The target was a chalcone isomerase domain-containing protein, with the sequence: MKTQYILTFLWLLMATVALADSPPVAERGSGLSLSADVSPAEPDALQLAVEIWPLVGTARLKVLFWEVYDSQLFTPSGSWQGEAPYQLSLRYLRDIPASKLVEETDKAWRQQGRSHPKQNEWLEQLNAMWPDIARGDNLVFALNAKGQSAFWFNGRPIGGIEDRDFGALFGGIWLDQDSPRPELRKQLVGLN

The starting binder, a nanobody numbered sequentially along its chain, was: EVQLLESGGGEVQPGGSLRLSCAASGFTSIVFYSSWYRQAPGKQREWVSEINIGGYITYAESVKGRFTISRDNAKNTLYLQMSSLRAEDTAVYYCAKEVYGVNLRWVKHWGQGTLVTVKP

Structure prediction before any mutation:
């Protein structure tokens, strides 16, 4: 049922919101450690990370009464031209387990009617890569002009998925015309 | 050099009100998040409220309905209007501002703090 799907999505967010009422948690695992040997952010992705790009747009994800994250889109020109390169920054307003982030990624691709042969492999890689989120944490996704992408968590590179199809499909959750969140997309790409 | 200067702290009776200010200077990058934190004696610093670049506001549950965050961009000043103050609101209150830096790193700057004492 479409209504039950919406309510189910809200229950998942409500459950993680309840966990967010806890005191701010210390960083889980090695996510906040400064590591000179953090594999495998690609040199091009790191080069994109060196530059400060202009803001294109900012938006807050709300699901009914609950605020989930603040988001910003950055591009070299400060405008959205429909393509990479870009940096998408998410600042979470709630504690969210990594497994829920993976689940929501899978849901978004299903809502867009997208299926890729490596999709389950990618979801497993994301589950291994992403830490649990605490309120105030930042997760940044960067995609370069060659289709290479990587993630940074609180300023630390945490890895990426090398398949060039991943970067386009993942970023497309927010930025493609068929985004599950069209009002969020409009604000991110500067179409108010 | 970045500076954040809090003011407006002091002693107040339970149920009273105070307005904190945080004057900012020296920022050369866009400020995306402006926040208030507090630290009671013997406790960890805790988040109180935040306003982002788009004007969106969030409050900790413990202060909702009693505290109001606001800003005056022309004066580079962040405010916290506190009302219905309770003994548990006694803390040093800190202003923080966050910019997006190089290497995809968010950088947080802190003020020195202003003491709020709610007399029991």
């Amino acid at each position: 049922m479409k209504t039950q799907y919406i309510l189910t999505f809200l229950w998942l967010l409500m459950a993680t919101v309840a966990l967010a009422d806890s005191p701010p948690v210390a960083e889980r695992g090695s996510g906040l450690s400064l590591s000179a040997d953090v594999s495998p952010a690609e040199p091009d992705a790191l080069q994109l990370a060196v530059e400060i790009w202009p803001l294109v747009g900012t938006a807050r994800l709300k699901v009914l009464f609950w605020e989930v994250y603040d988001s910003q889109l950055f591009t070299p020109s400060g405008s959205w031209q429909g393509e990479a390169p870009y940096q998408l920054s998410l600042r979470y307003l709630r504690d969210i387990p990594a497994s829920k982030l993976v689940e929501e990624t899978d849901k978004a691709w299903r809502q867009q009617g997208r299926s890729h042969p490596k999709q389950n492999e990618w979801l497993e890689q994301l589950n291994a890569m992403w830490p649990d989120i605490a309120r105030g944490d930042n997760l940044v996704f960067a995609l370069n002009a060659k289709g290479q992408s990587a993630f940074w968590f609180n300023g630390r590179p945490i890895g990426g998925i090398e398949d060039r199809d991943f970067g386009a499909l993942f970023g497309g959750i927010w930025l493609d015309q068929d985004s599950p969140r069209p009002e969020l997309r409009k604000q991110l790409v500067g179409l108010n | 050099e970045v500076q954040l200067l809090e003011s407006g702290g002091g002693e107040v009776q339970p149920g009273g009100s105070l307005r904190l200010s945080c004057a900012a200077s020296g920022f050369t990058s866009i400020v995306f998040y402006s926040s208030w934190y507090r630290q009671a004696p013997g406790k960890q610093r805790e988040w109180v409220s935040e306003i982002n670049i788009g004007g969106y506001i969030t409050y900790a549950e413990s202060v909702k309905g009693r505290f109001t965050i606001s800003r005056d961009n022309a004066k580079n000043t962040l405010y916290l209007q506190m009302s219905s103050l309770r003994a548990e609101d006694t803390a040093v209150y800190y202003c923080a501002k966050e910019v997006y830096g190089v290497n995809l790193r968010w950088v947080k700057h802190w003020g020195q703090g202003t003491l709020v004492t709610v007399k029991p």

All structures and effects described here were predicted by a structural model and have not been verified by experiment.

## Tyr33→Gln/Leu104→Val

Assessed against the target, Tyr33→Gln/Leu104→Val showed a large loss in predicted affinity from the starting design, the first baseline. In CDR1, Tyr33 had rested on target Asp70 and Arg91 and hydrogen-bonded to Gln72. In CDR3, Leu104 had nestled among target Ala49, Gln87, Val140 and Trp152. The mutant could not be placed reliably, and reduced nonpolar packing at either site may have been responsible.

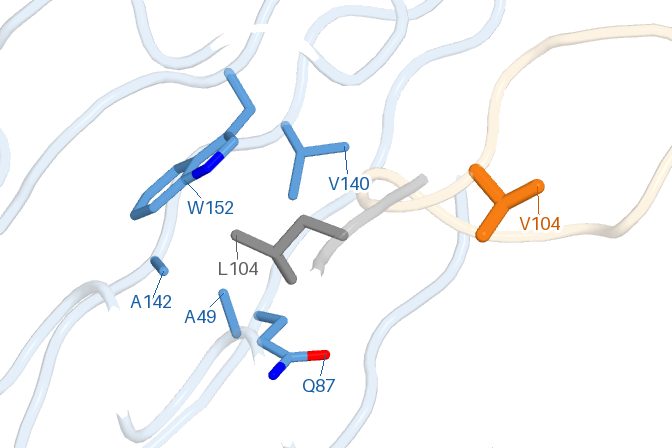
Leu104→Val laid onto the baseline pose, with the old side chain gray, the new one orange, and target Ala49, Gln87, Val140 and Trp152 blue. Only one of the repeated predictions is pictured each time, with dashes for its possible hydrogen bonds; the text follows the consensus of the predictions, so the two can differ.

## Glu50→Tyr/Thr58→Trp

In the model's view, Glu50→Tyr/Thr58→Trp was a major loss for binding. Both CDR2 residues had engaged target arginines, Glu50 through a salt bridge to Arg91 and Thr58 through a hydrogen bond to Arg60. No dependable pose emerged, but the two bulky rings presumably crowded this polar patch while removing a complementary charge.

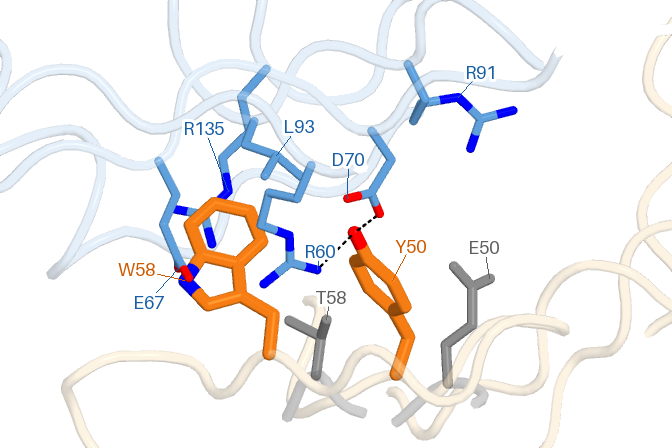
Glu50→Tyr/Thr58→Trp, with target Arg60, Glu67, Asp70, Arg91, Leu93 and Arg135.

## Tyr56→Gly/Tyr100→Leu

According to the model, Tyr56→Gly/Tyr100→Leu likely enhanced binding, and it became the baseline. In CDR2, Tyr56 had lain against target Arg60 and hydrogen-bonded to Gln187, whereas glycine only brushed Arg60. In CDR3, Leu100 kept the tyrosine's packing against target Phe74 but lacked its hydrogen bond to Gln87.

The binder shifted, also losing the hydrogen bonds from its Thr58 and Trp106 to target Arg60 and Ser89, respectively. These lost contacts did not explain the gain, which could not be assigned to either substitution alone.

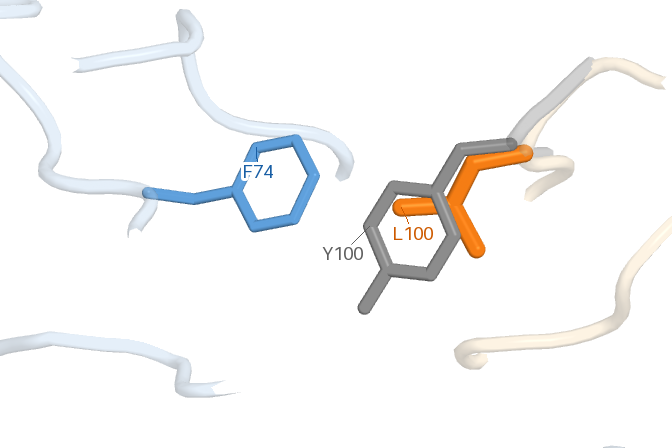
Tyr100→Leu beside target Phe74, with the old binder laid onto the new pose.

## Leu104→Lys/Trp106→Tyr

In silico, Leu104→Lys/Trp106→Tyr lowered affinity sharply. In the baseline's CDR3, Leu104 had fitted against target Gln87, Val140 and Trp152, and Trp106 against Asn138. The mutant's position was uncertain. Lysine is costly to strip of water on a largely nonpolar surface, and tyrosine offers a smaller face than tryptophan, so both could have contributed.

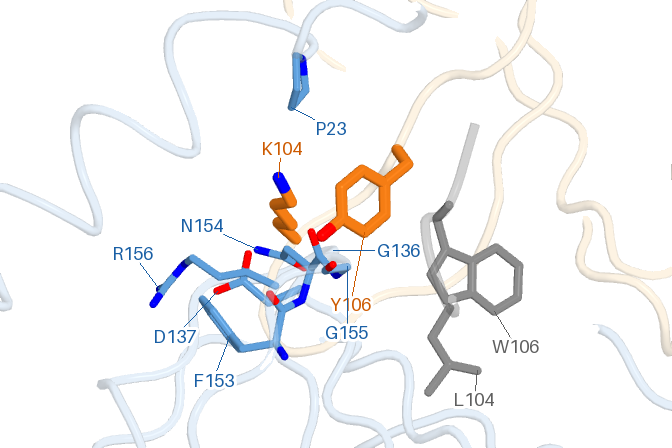
Leu104→Lys/Trp106→Tyr laid onto the baseline pose, with target residues including Gly136, Asp137, Asn154 and Gly155.

## Glu50→His/Leu104→His

In the modelled complex, Glu50→His/Leu104→His was a strongly affinity-reducing change, and it yielded no trustworthy pose. Histidine is mostly uncharged at neutral pH, so it probably could not replace the salt bridge from binder Glu50 to target Arg91. Its polar ring also seemed a poor substitute for leucine beside target Val140 and Trp152.

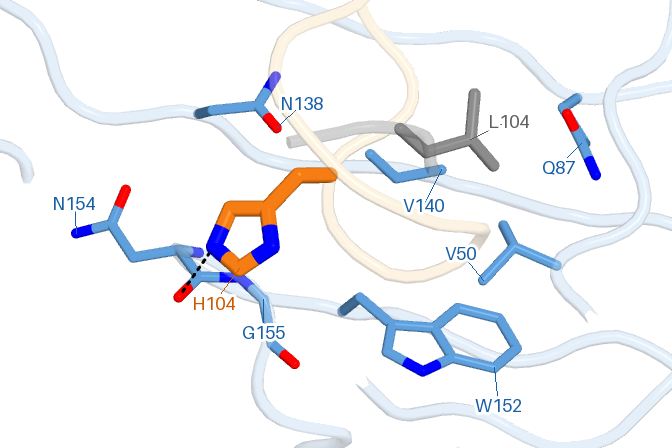
Leu104→His, with target Val50, Gln87, Asn138, Val140 and Trp152.

## Ile57→Glu

For Ile57→Glu, the prediction was weaker binding than the baseline. This CDR2 residue hydrogen-bonded to target Arg60 through its backbone both before and after the substitution. The contacts therefore left the loss unexplained, although they illustrated that an acid gains no automatic advantage from a backbone contact with arginine.

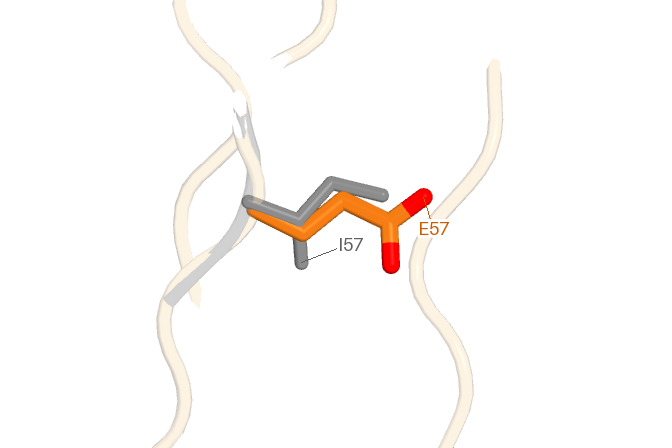
Ile57→Glu, with no target residue near enough to be drawn.

## Tyr33→Asp/Leu100→Val

Evaluated against the target, Tyr33→Asp/Leu100→Val gave a steep drop in computed affinity, and its placement was unresolved. Binder Tyr33 had hydrogen-bonded to target Asp70 and Gln72 while lying against Asp70 and Arg91. Aspartate removed that ring and may have been repelled by Asp70. At binder position 100, the shorter valine may have reached target Phe74 less well than leucine.

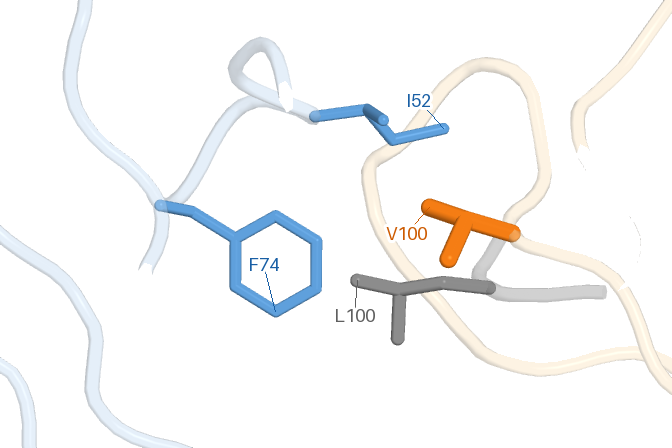
Leu100→Val laid onto the baseline pose, with target Ile52 and Phe74.

## Phe32→Val/Glu50→Phe

As the model saw it, Phe32→Val/Glu50→Phe was a severe setback for binding. The CDR1 ring of Phe32 had spanned target Leu55, Gln72 and Phe74, a surface that valine was probably too small to cover. The other substitution removed the acid paired with target Arg91. No credible pose was obtained, and the two effects could not be separated.

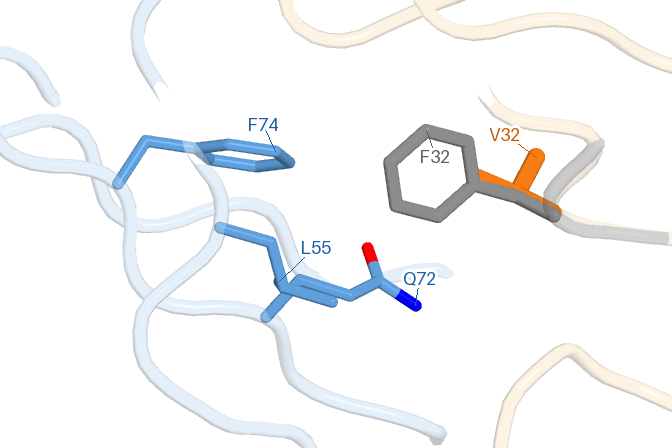
Phe32→Val laid onto the baseline pose, with target Leu55, Gln72 and Phe74.

## Trp106→Ser

The model indicated that Trp106→Ser likely diminished binding. The tryptophan had leaned on Asn138 in a target strand, whereas serine made no persistent contact and the binder moved. The broad indole ring apparently helped to seat CDR3 in a way that a small polar group could not.

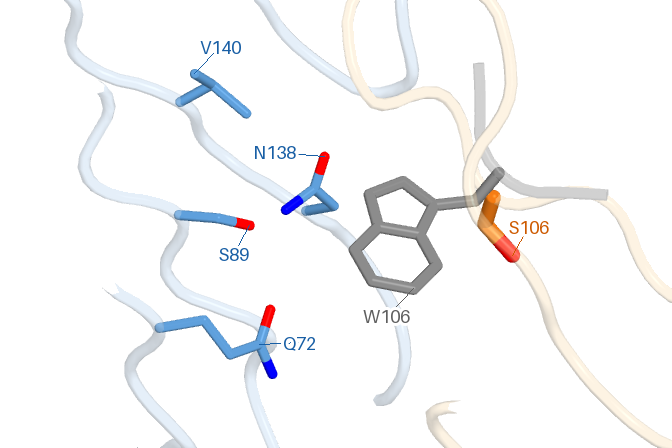
Trp106→Ser, with target Gln72, Ser89, Asn138 and Val140.

## Gly101→Val/Trp106→Ser

By calculation, Gly101→Val/Trp106→Ser was expected to lower affinity greatly. Serine again lost the contact with target Asn138, and the pose shifted. Binder residue 101 only grazed target Ile52, whether glycine or valine. Because the loss exceeded that of Trp106→Ser alone, valine seemed to add a cost of its own, perhaps by restricting the CDR3 backbone.

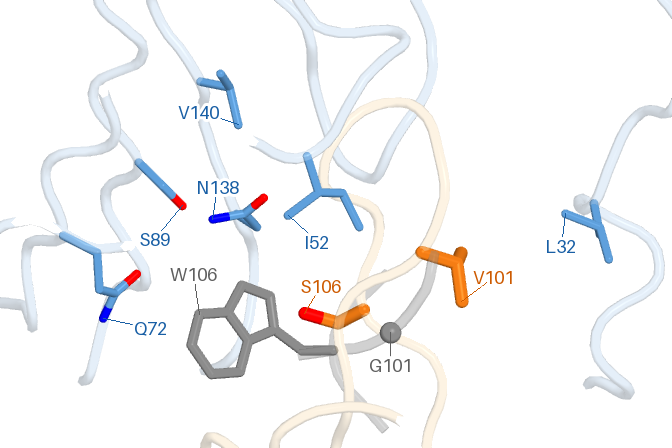
Gly101→Val/Trp106→Ser, with target Ile52, Gln72, Ser89, Asn138 and Val140.

## Thr58→Glu

Within the predicted complex, Thr58→Glu reduced affinity markedly. The baseline threonine had sat against target Leu93. Glutamate formed a salt bridge with target Arg135 but also approached target Glu67, and the binder changed position. On this surface of mixed charge, repulsion and lost packing plausibly outweighed the new ion pair.

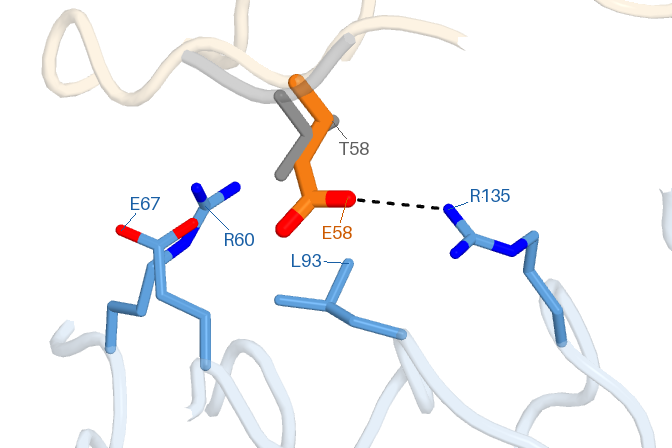
Thr58→Glu, with target Arg60, Glu67, Leu93 and Arg135.

## Leu104→His

With Leu104→His alone, predicted binding was much weaker than the baseline. In a shifted pose, histidine still met target Gln87 and Val140 and added a hydrogen bond to Gln87, but the contact with Trp152 was gone. Nonpolar fit appeared to matter more here than an extra polar bond. This substitution could by itself have accounted for a large loss in Glu50→His/Leu104→His.

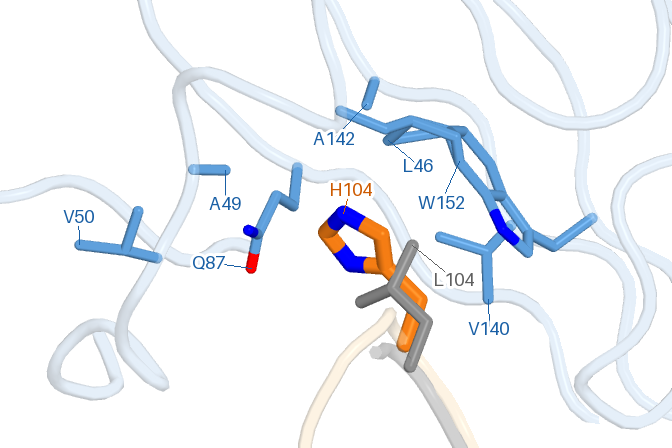
Leu104→His, with target Ala49, Gln87, Val140 and Trp152.

## Arg105→Gly

Set against the target, Arg105→Gly gained predicted affinity and was carried forward into the baseline. The CDR3 arginine had rested on target Gly155, whereas glycine only skimmed Asn138, Asn154 and Gly155. No strong new contact accounted for the gain. Removing a long, charged side chain may have let the loop settle more easily.

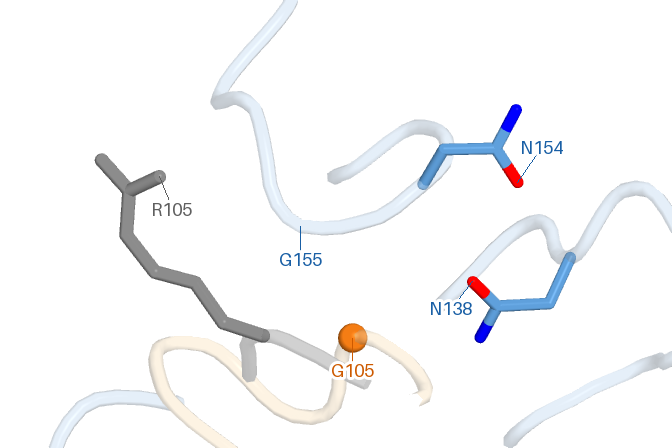
Arg105→Gly, with target Asn138, Asn154 and Gly155.

## Tyr33→Asn/Glu50→Gln

By the model's reckoning, Tyr33→Asn/Glu50→Gln was a heavy loss for binding, and the complex had no well-defined arrangement. Both original residues had engaged target Arg91, the tyrosine by packing and the glutamate by charge. The amides could still form hydrogen bonds but offered neither a ring nor an anion, suggesting that polarity alone was insufficient there.

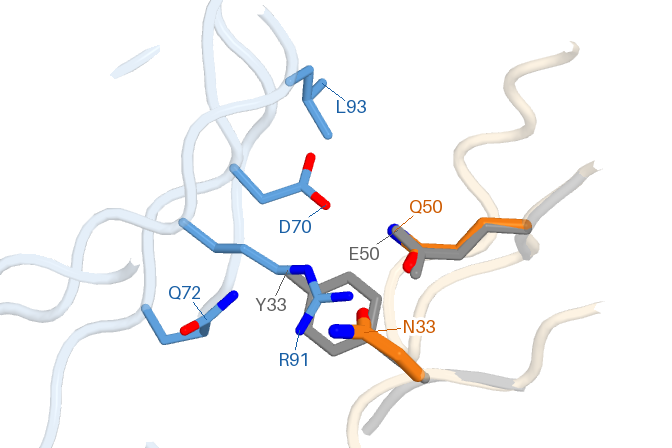
Tyr33→Asn/Glu50→Gln laid onto the baseline pose, with target Asp70, Gln72, Arg91 and Leu93.

## Ile57→Asn/Thr58→Arg

In silico, Ile57→Asn/Thr58→Arg lowered affinity substantially. Binder residue 57 lost its backbone hydrogen bond to target Arg60. Where Thr58 had made only glancing contact with target Arg60, Glu67 and Leu93, arginine pressed against them and formed a salt bridge with Glu67. It also came close to the positive charges of target Arg60 and Arg135. Repulsion, the lost backbone bond or both may have outweighed the added contacts.

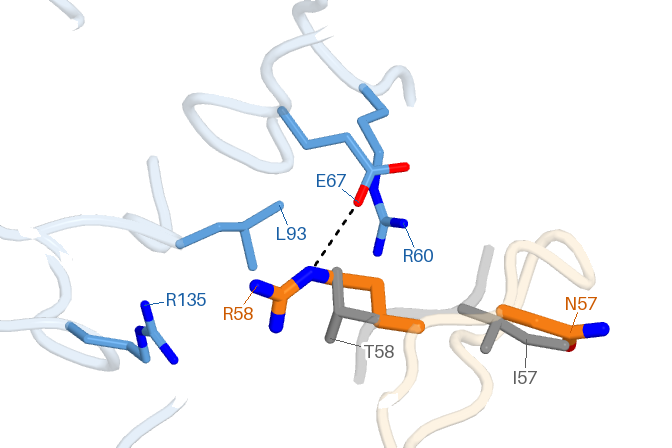
Ile57→Asn/Thr58→Arg, with target Arg60, Glu67, Leu93 and Arg135.

## Tyr33→Leu/Trp106→Arg

For the complex as modelled, Tyr33→Leu/Trp106→Arg was a strongly affinity-reducing change, with no reliable pose. Leucine lacked both the flat ring that had met target Asp70 and Arg91 and the hydroxyl for hydrogen bonding. Arginine replaced the indole that had covered target Gln72 and Asn138 with a flexible cation. Either change could have unseated the binder.

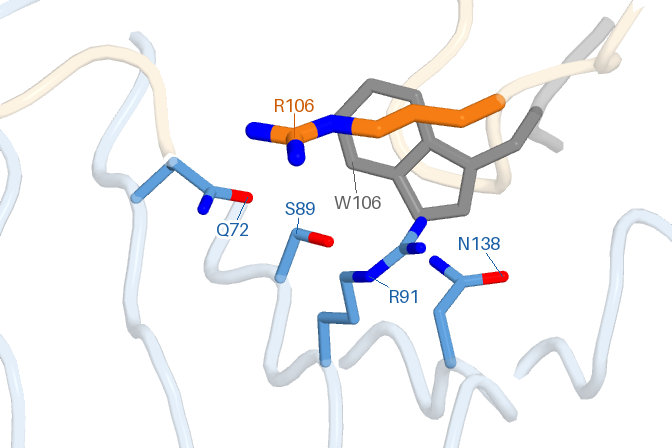
Trp106→Arg laid onto the baseline pose, with target Gln72, Ser89, Arg91 and Asn138.

## Tyr33→Phe/Ile57→Ala

The model suggested that Tyr33→Phe/Ile57→Ala enhanced binding, and it became the baseline. Phe33 gave up the hydrogen bonds to target Asp70 and Gln72 but stayed against Asp70 and Arg91, while Ala57 kept the backbone bond to target Arg60.

Elsewhere, binder Asn52 gained packing against target Asp70, and binder Ile53 against target Thr58. Less favorably, binder Glu50 neared the like charge of target Asp70, and binder Trp106 left target Gln72. Neither substitution could be credited alone, but in this combination the tyrosine hydroxyl and the isoleucine's bulk appeared dispensable.

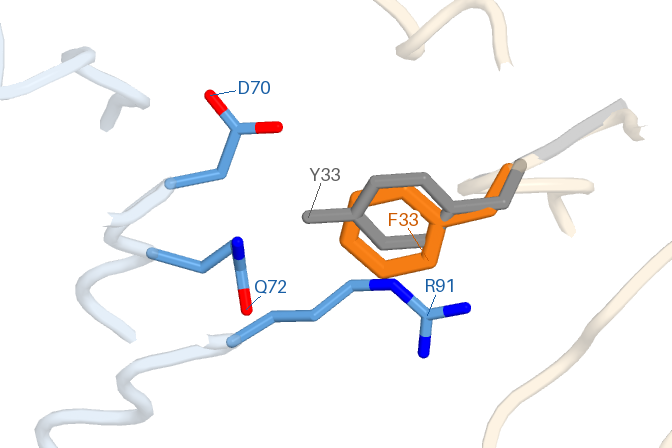
Tyr33→Phe, with target Asp70, Gln72 and Arg91.

## Glu98→Gln

For Glu98→Gln, computed binding fell far below the baseline. The CDR3 glutamate had formed a salt bridge with target Arg91, which glutamine reduced to a neutral hydrogen bond. Since the two side chains are almost the same size, the comparison pointed to the negative charge as the important feature.

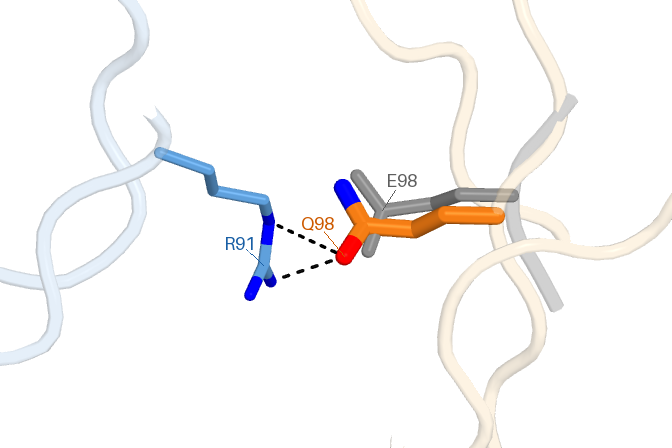
Glu98→Gln beside target Arg91.

## The resulting design

The best design overall was Tyr33→Phe/Tyr56→Gly/Ile57→Ala/Tyr100→Leu/Arg105→Gly. It was predicted to bind far better than the starting nanobody, and its interface was modelled with confidence.

Its sequence was: EVQLLESGGGEVQPGGSLRLSCAASGFTSIVFFSSWYRQAPGKQREWVSEINIGGGATYAESVKGRFTISRDNAKNTLYLQMSSLRAEDTAVYYCAKEVLGVNLGWVKHWGQGTLVTVKP

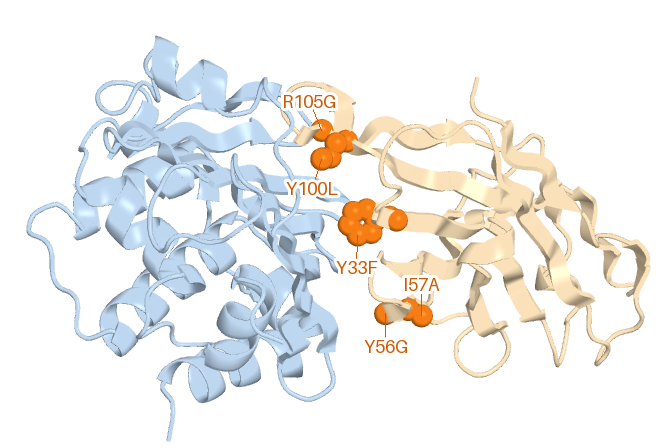
The whole final complex, with the target pale blue, the binder pale orange and the side chains that differ from the start as orange spheres.

## What the predictions favored

The predictions favored a binder that met target Arg91 with two acids, Glu50 and Glu98, and an aromatic ring at position 33. The evidence was cleanest for Glu98, since positions 33 and 50 were changed only in double mutants.

Around this charged center they favored nonpolar packing: binder Phe32 and Leu100 on target Phe74, binder Leu104 in the patch around target Val140, and the broad ring of binder Trp106 on target Asn138. Small residues suited binder positions 56 and 57, where the backbone hydrogen-bonded to target Arg60, and glycine suited positions 101 and 105. At binder position 58, compact, neutral threonine fared best beside target Leu93.

The changes to avoid were neutralizing the acids, removing the rings at binder positions 32, 33 or 106, making position 104 polar, and placing an acid at 57. Long, charged side chains at 58 also accompanied large predicted losses, and with either sign the new salt bridge came with a like charge close by.